# A minibinder for a nuclear transport factor 2 family protein

The target is a nuclear transport factor 2 family protein from Nonomuraea typhae.

Target sequence: MDPEAVTRRLYDALAAGDLEAYRALIAEDVVFHVDGTSIVAGTHRGIDAVVRLGTLVLGETGGTFRTDLRSVLANDSHAVVLHHWTAERRGRRIAMDNVNVYRFENGLVAERWEVIADQEEHDAFWAG

Starting binder sequence: MSEEEEEEELREKALEVMLAYVEETNPPFSSGTYEILKEIWNRVEEGEDEDPDEVVERIERRR

Here is the predicted structure of the unmutated complex.
């Protein structure tokens, strides 16, 4: 399955809260990079850590997390995604655009970088 | 070259420029990084034939 197709399925799984489908698209030795100082920030290494991050996001937002995949550009090894996401947490609401960059190995997500539109708002929303 | 081939070529170039820019700037990223990537994306989506390298140069000059 090519990177664009994998990316679209990844976002479908996230939108559905389907962590099994999500896990199936991701390499065992994956790395996710999240900038900032919040509870989601850091370098998340390995499929278990990445799935725990997804679980954390879904759990902390109480089923309100929504994402709209606006556009995808991809080649044989990488994809760049523009998505708009919204969520509610601890009485606060956020709406934000991200540009996410994915690297693929053997048809699976191997690495992700998030390029966040407003790091200060992101850190405040996900504050510990 | 057909319009479809020109659009595909533009998309491929835009992707290459974005990936190179992300690799060059390396995390942690700035709001400026997001703005450049978004502007390249906007040009591609609007069907503009501006070279993605020129988009980066133009935005960086204004900063």
């Amino acid at each position: 399955m090519d990177p664009e197709a994998v990316t679209r399925r990844l976002y479908d799984a996230l939108a559905a809260g389907d962590l099994e489908a999500y896990r199936a698209l991701i390499a065992e030795d994956v790395v996710f990079h999240v900038d900032g100082t919040s509870i989601v920030a850091g370098t998340h290494r390995g499929i278990d850590a990445v799935v725990r991050l997804g679980t954390l996001v879904l759990g902390e937002t109480g089923g309100t997390f929504r994402t709209d995949l606006r556009s995808v550009l991809a080649n044989d090894s990488h994809a760049v995604v523009l998505h708009h996401w919204t969520a509610e947490r601890r009485g606060r609401r956020i709406a934000m655009d991200n540009v996410n960059v994915y690297r693929f190995e053997n048809g699976l997500v191997a690495e992700r970088w998030e390029v966040i539109a407003d790091q200060e708002e992101h850190d405040a929303f996900w504050a510990g | 070259m057909s319009e479809e081939e020109e659009e595909e070529e533009l998309r491929e170039k835009a992707l290459e420029v974005m990936l190179a820019y992300v690799e060059e700037t390396n995390p942690p990223f700035s709001s400026g990084t997001y703005e450049i990537l978004k502007e390249i994306w906007n040009r591609v989506e609007e069907g503009e034939d501006e070279d993605p390298d020129e988009v980066v140069e133009r935005i960086e000059r204004r900063r």

Every structure and binding outcome here is a computed prediction, not a measurement.

## M18F and Y34R

In the starting binder, M18 on helix 1 rests against target L73 and V80, while Y34 on helix 2 meets target D97, V99, V115, I116 and A117. With phenylalanine and arginine in their places, the variant is predicted to bind far worse, leaving the starting design as the incumbent. No reliable binding geometry emerges. Arginine's charge may suit this largely nonpolar patch poorly despite target D97, though either mutation could be responsible.

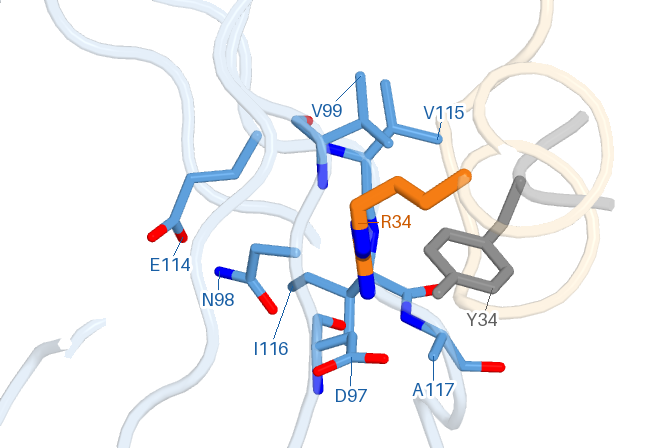
Y34R overlaid on the earlier pose near target D97, V99 and V115, with the old side chain gray, the new one orange and target residues blue. These views use one predicted model apiece and draw its polar contacts as dashes; the text counts only contacts that most of the models share.

## M18A

Alanine shortens the binder methionine that touches target L73 and V80. This is expected to reduce affinity, and the incumbent stays. A18 makes no lasting contact. Elsewhere, binder Y34 gains a hydrogen bond and K38 a salt bridge to target D97, but these apparently cannot make up for lost nonpolar packing.

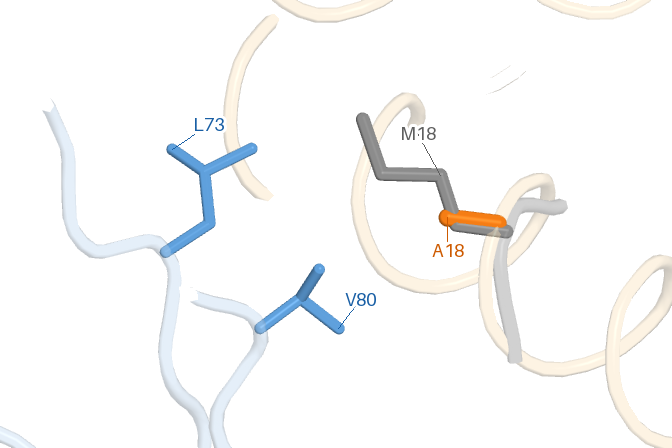
M18A beside target L73 and V80.

## R11L, F29E and L37V

Binder R11 on helix 1 lies against target L73, and L37 on helix 2 against target V99 and V115. In the intervening loop, F29 contacts target W113 and V115 while its backbone hydrogen-bonds to target D35. The variant is far inferior by the score and is dropped. Its placement is uncertain, but exchanging an aromatic ring for a carboxylate beside hydrophobic residues is a plausible contributor.

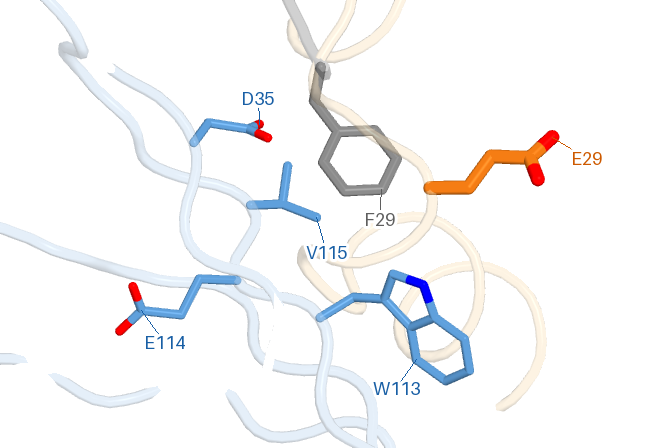
F29E superimposed on the earlier pose, with target D35, W113 and V115.

## Y34L and W41A

Both mutations remove rings from helix 2: Y34 covers the patch around target V99 and V115, while W41 hydrogen-bonds to target S71 and spans target V72, L73 and V80 through L82. The pair is predicted to bind better and becomes the incumbent.

L34 contacts target N98, V99, V115 and A117, and A41 touches only target L82. Binder V22 now reaches target V101, and binder K38 forms a salt bridge with target D97. Smaller side chains may let the helices settle more favorably on the target's strands, although neither mutation can be credited alone.

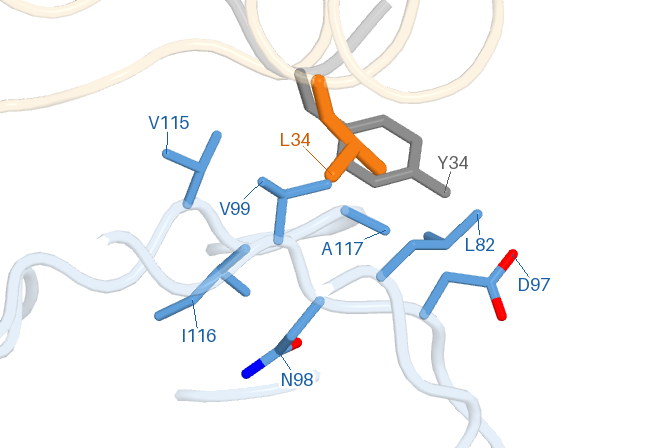
Y34L among target N98, V99, V115 and A117.

## L19I, V22K and L34A

On helix 1, binder L19 touches target H78 and V80, and V22 touches target V101. Binder L34 occupies the patch around target V99. Predicted binding is much worse, so the incumbent stands. The complex is too uncertain to read, but lysine could bury a charge and alanine could leave a cavity.

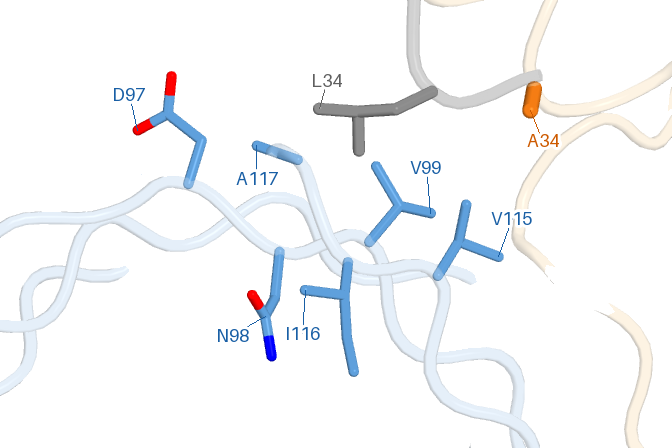
L34A laid over the earlier pose near target V99, V115 and A117.

## F29D, L37F and E45D

Binder F29 leans on target W113 and V115, L37 on target V99 and V115, and E45, farther along helix 2, hydrogen-bonds to target S71. Together the mutations are expected to reduce affinity sharply, and none is kept. D29 has no stable partner, F37 retains target V99 but loses V115, and D45 preserves the hydrogen bond. The likely cost is lost hydrophobic cover over target W113 and V115.

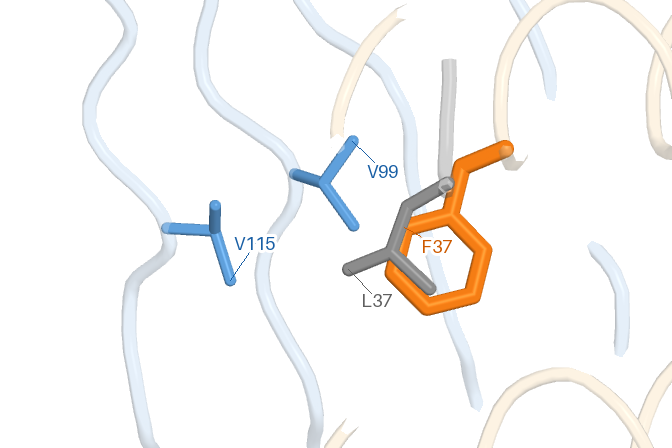
L37F with target V99 and V115.

## L34S and L37Q

Polar side chains replace the helix 2 leucines that share target V99 and V115. By the score this variant is greatly inferior, and both leucines stay. No dependable complex is predicted. Serine and glutamine would probably give up water without finding hydrogen-bond partners on the valine side chains.

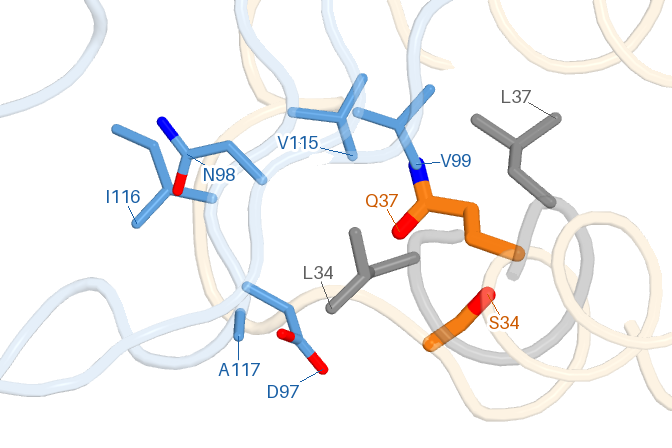
L34S and L37Q overlaid on the earlier pose around target V99 and V115.

## N42E

Binder N42 on helix 2 only grazes target L82. Glutamate here is expected to enhance affinity, and it joins the incumbent. E42 remains just as peripheral, so the contacts do not explain the gain. Glutamate's greater tendency to form helices is one possible reason.

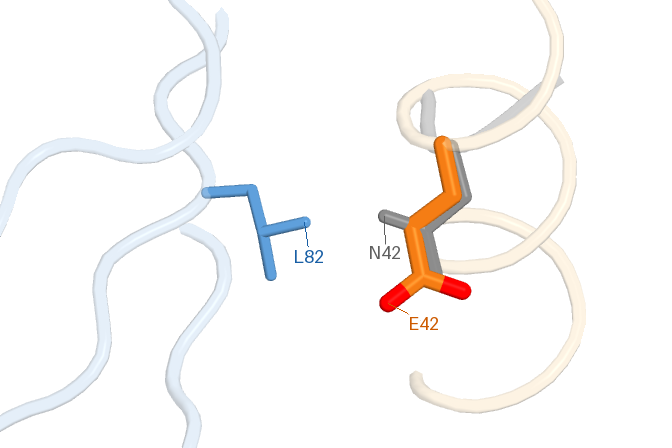
N42E near target L82.

## M18A with L34, A41 and E42 in place

Alanine again replaces binder M18, which in this incumbent contacts target V80. The variant is predicted to bind far worse, and methionine is retained. A18 still touches target V80, but a methyl group probably fills the space less well. Keeping a contact need not mean keeping its contribution.

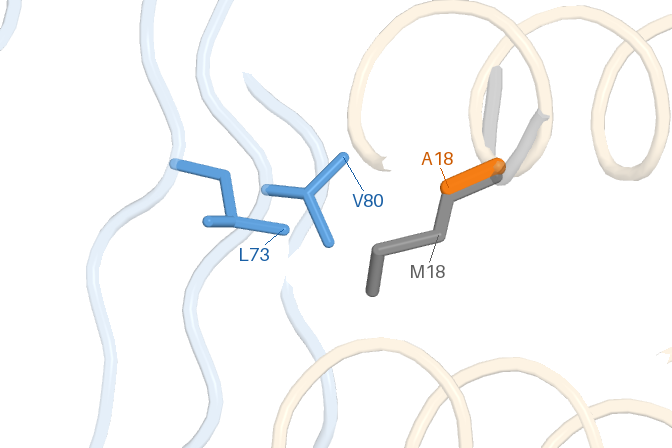
M18A alongside target L73 and V80.

## L15F, T33S and L34I

Binder L15 on helix 1 nestles against target L73, A74, N75 and V80. On helix 2, T33 meets target V115, and L34 covers the patch from target V99 across to A117. A large loss of affinity is predicted, and the incumbent holds. With no trustworthy pose, the cause is open: phenylalanine may crowd position 15, or the branching of isoleucine may fit position 34 poorly.

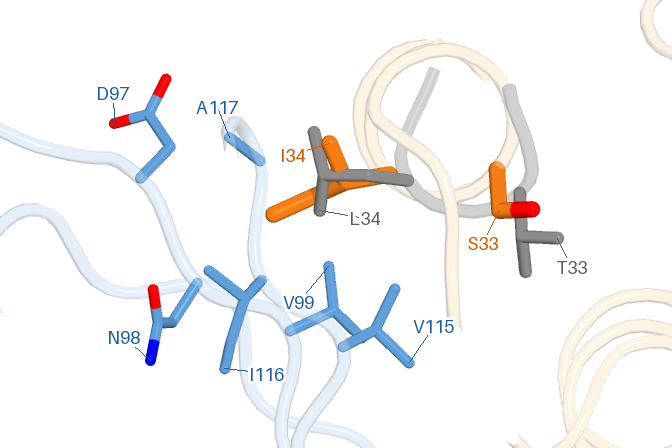
L34I and T33S near target V99, V115 and I116.

## L15A, L19V and L34F

Binder L15, against target L73 through N75 and V80, shrinks, as does L19, against target H78 and V80. Binder L34, over target V99 and V115, becomes aromatic. The combination is superior by the score and is carried forward.

A15 keeps target L73 and A74, and V19 keeps target H78. F34 adds target D97 to leucine's contacts, while binder V22 gains target W113. A slimmer helix 1 may complement a broad ring on helix 2, but the individual effects are not separated.

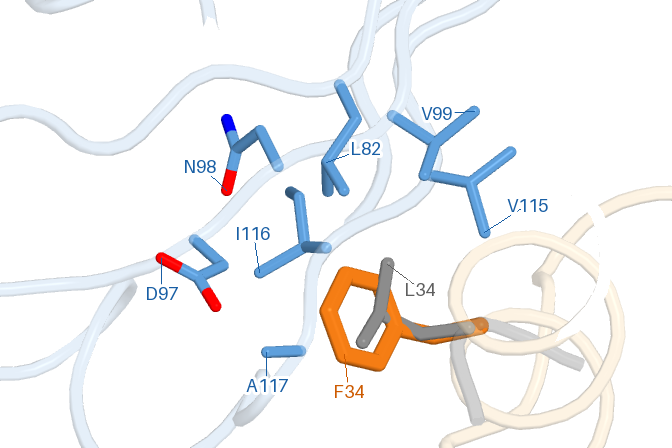
L34F among target D97, V99, V115 and A117.

## V19N, P27R and K38R

Binder V19 contacts target H78, loop residue P27 brushes target D35, and K38 on helix 2 lies along target L82 while pairing with target D97. This variant is predicted to bind much worse and is set aside. Its docking is unresolved. Asparagine may weaken nonpolar packing, and losing proline may loosen the loop carrying binder F29.

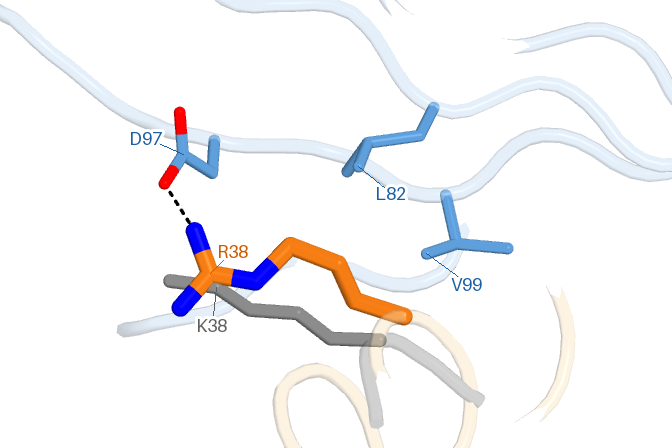
K38R with target L82, D97 and V99.

## V22M

Methionine lengthens binder V22, which sits against target V101 and W113. Predicted binding is about the same, so valine stays. M22 keeps both partners, and binder E12 picks up target N75. The site seems to accept either hydrophobic shape.

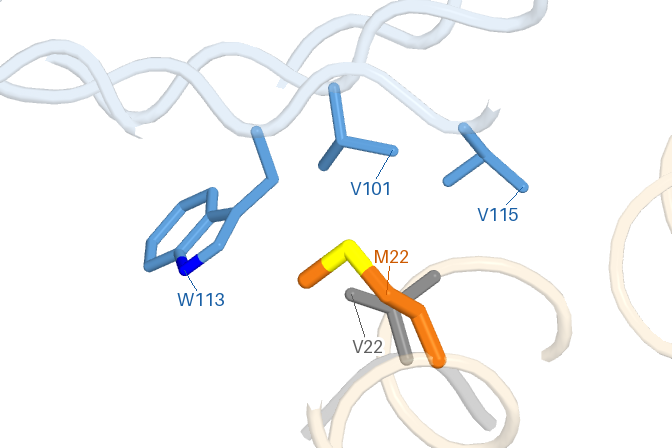
V22M beside target V101 and W113.

## S30T

Threonine adds a methyl group to binder S30, a loop residue with no persistent target contact. Expected affinity hardly changes, and the incumbent remains. T30 also stays free of the target, which probably explains the indifference.

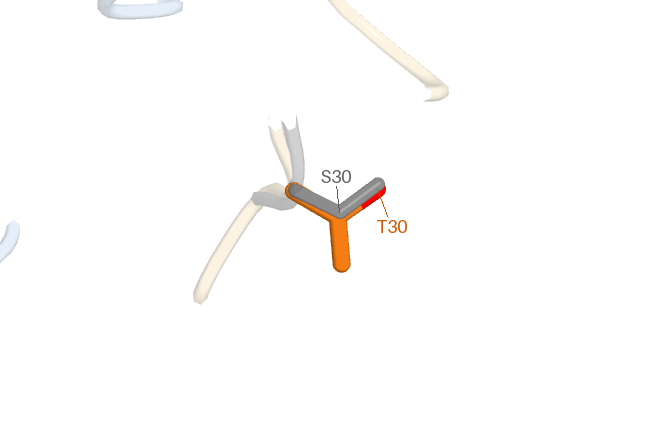
S30T, with no target residue near enough to be drawn.

## P28A, L37I and E45L

Binder P28 in the loop skims target D35, L37 presses on target V99 and V115, and E45 hydrogen-bonds to target S71. The mutations are expected to reduce affinity greatly and are discarded. No convincing arrangement is found. A leucine side chain cannot supply the hydrogen bond, but a looser loop or altered shape at position 37 could also matter.

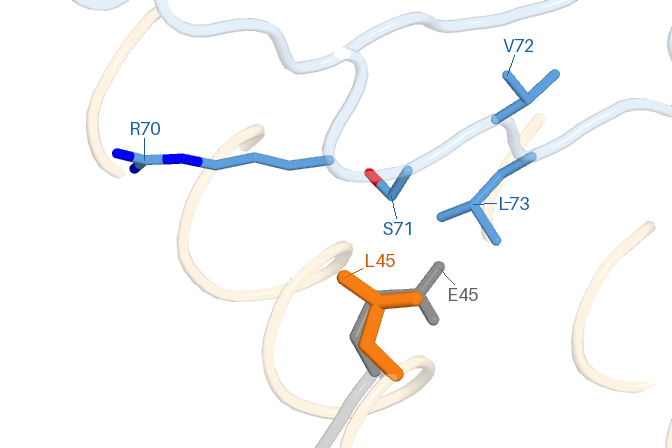
E45L near target R70, S71, V72 and L73.

## V22M and E60D

Binder V22, touching target V101 and W113, changes together with E60, which lies on helix 3 without a regular target partner. The variant is roughly level with the incumbent by the score and is not adopted. M22 keeps the same neighbors and D60 gains none, suggesting that both mutations are near neutral.

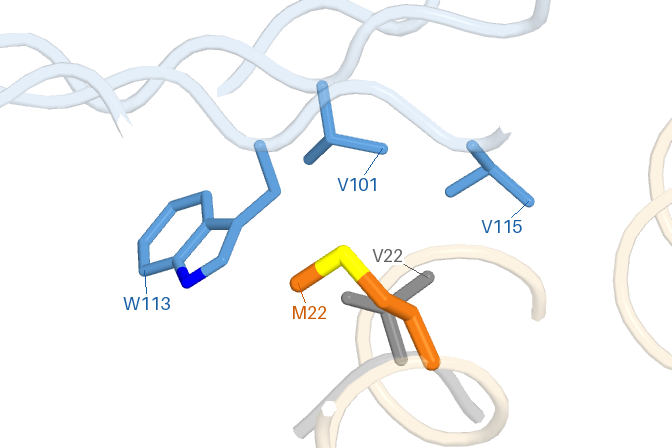
V22M with target V101, W113 and V115.

## The resulting design

The best design carries L15A, L19V, Y34F, W41A and N42E. It is predicted to bind far better than the start, with a confidently modelled interface.

Final binder sequence: MSEEEEEEELREKAAEVMVAYVEETNPPFSSGTFEILKEIAERVEEGEDEDPDEVVERIERRR

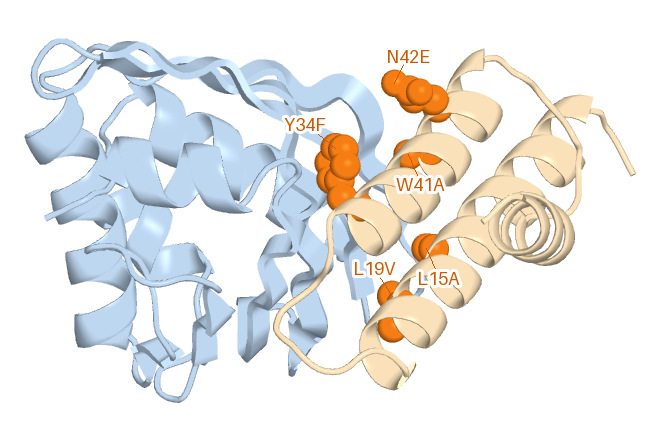
The whole final complex, with the target pale blue, the binder pale orange and side chains that differ from the start as orange spheres.

## What this target wants from a binder

The predictions favor hydrophobic cover over target V99, W113 and V115, supplied by binder F29, F34 and L37. Leucine also serves at position 34. Variants with charged, small or small polar replacements in this cluster all fare badly, as do those with isoleucine at 34 or valine, isoleucine or phenylalanine at 37. Shape therefore seems to matter alongside hydrophobicity, although each of these variants carries several mutations.

On helix 1, the clearest preference is for methionine over alanine at position 18, seen in two backgrounds. Position 22 accepts valine or methionine. Compact side chains at binder 15, 19 and 41 belong to favored combinations, so more bulk and more contact are not always an advantage.

Around this core, the favored design pairs binder K38 with target D97, binder E45 with target S71, and binder R11 with the backbone of target V72, though none of these links is tested alone. Glutamate is preferred to asparagine at binder 42, while conservative changes at 30 and 60 matter little. Above all, the predictions argue against truncating binder M18 or putting charge into the hydrophobic core.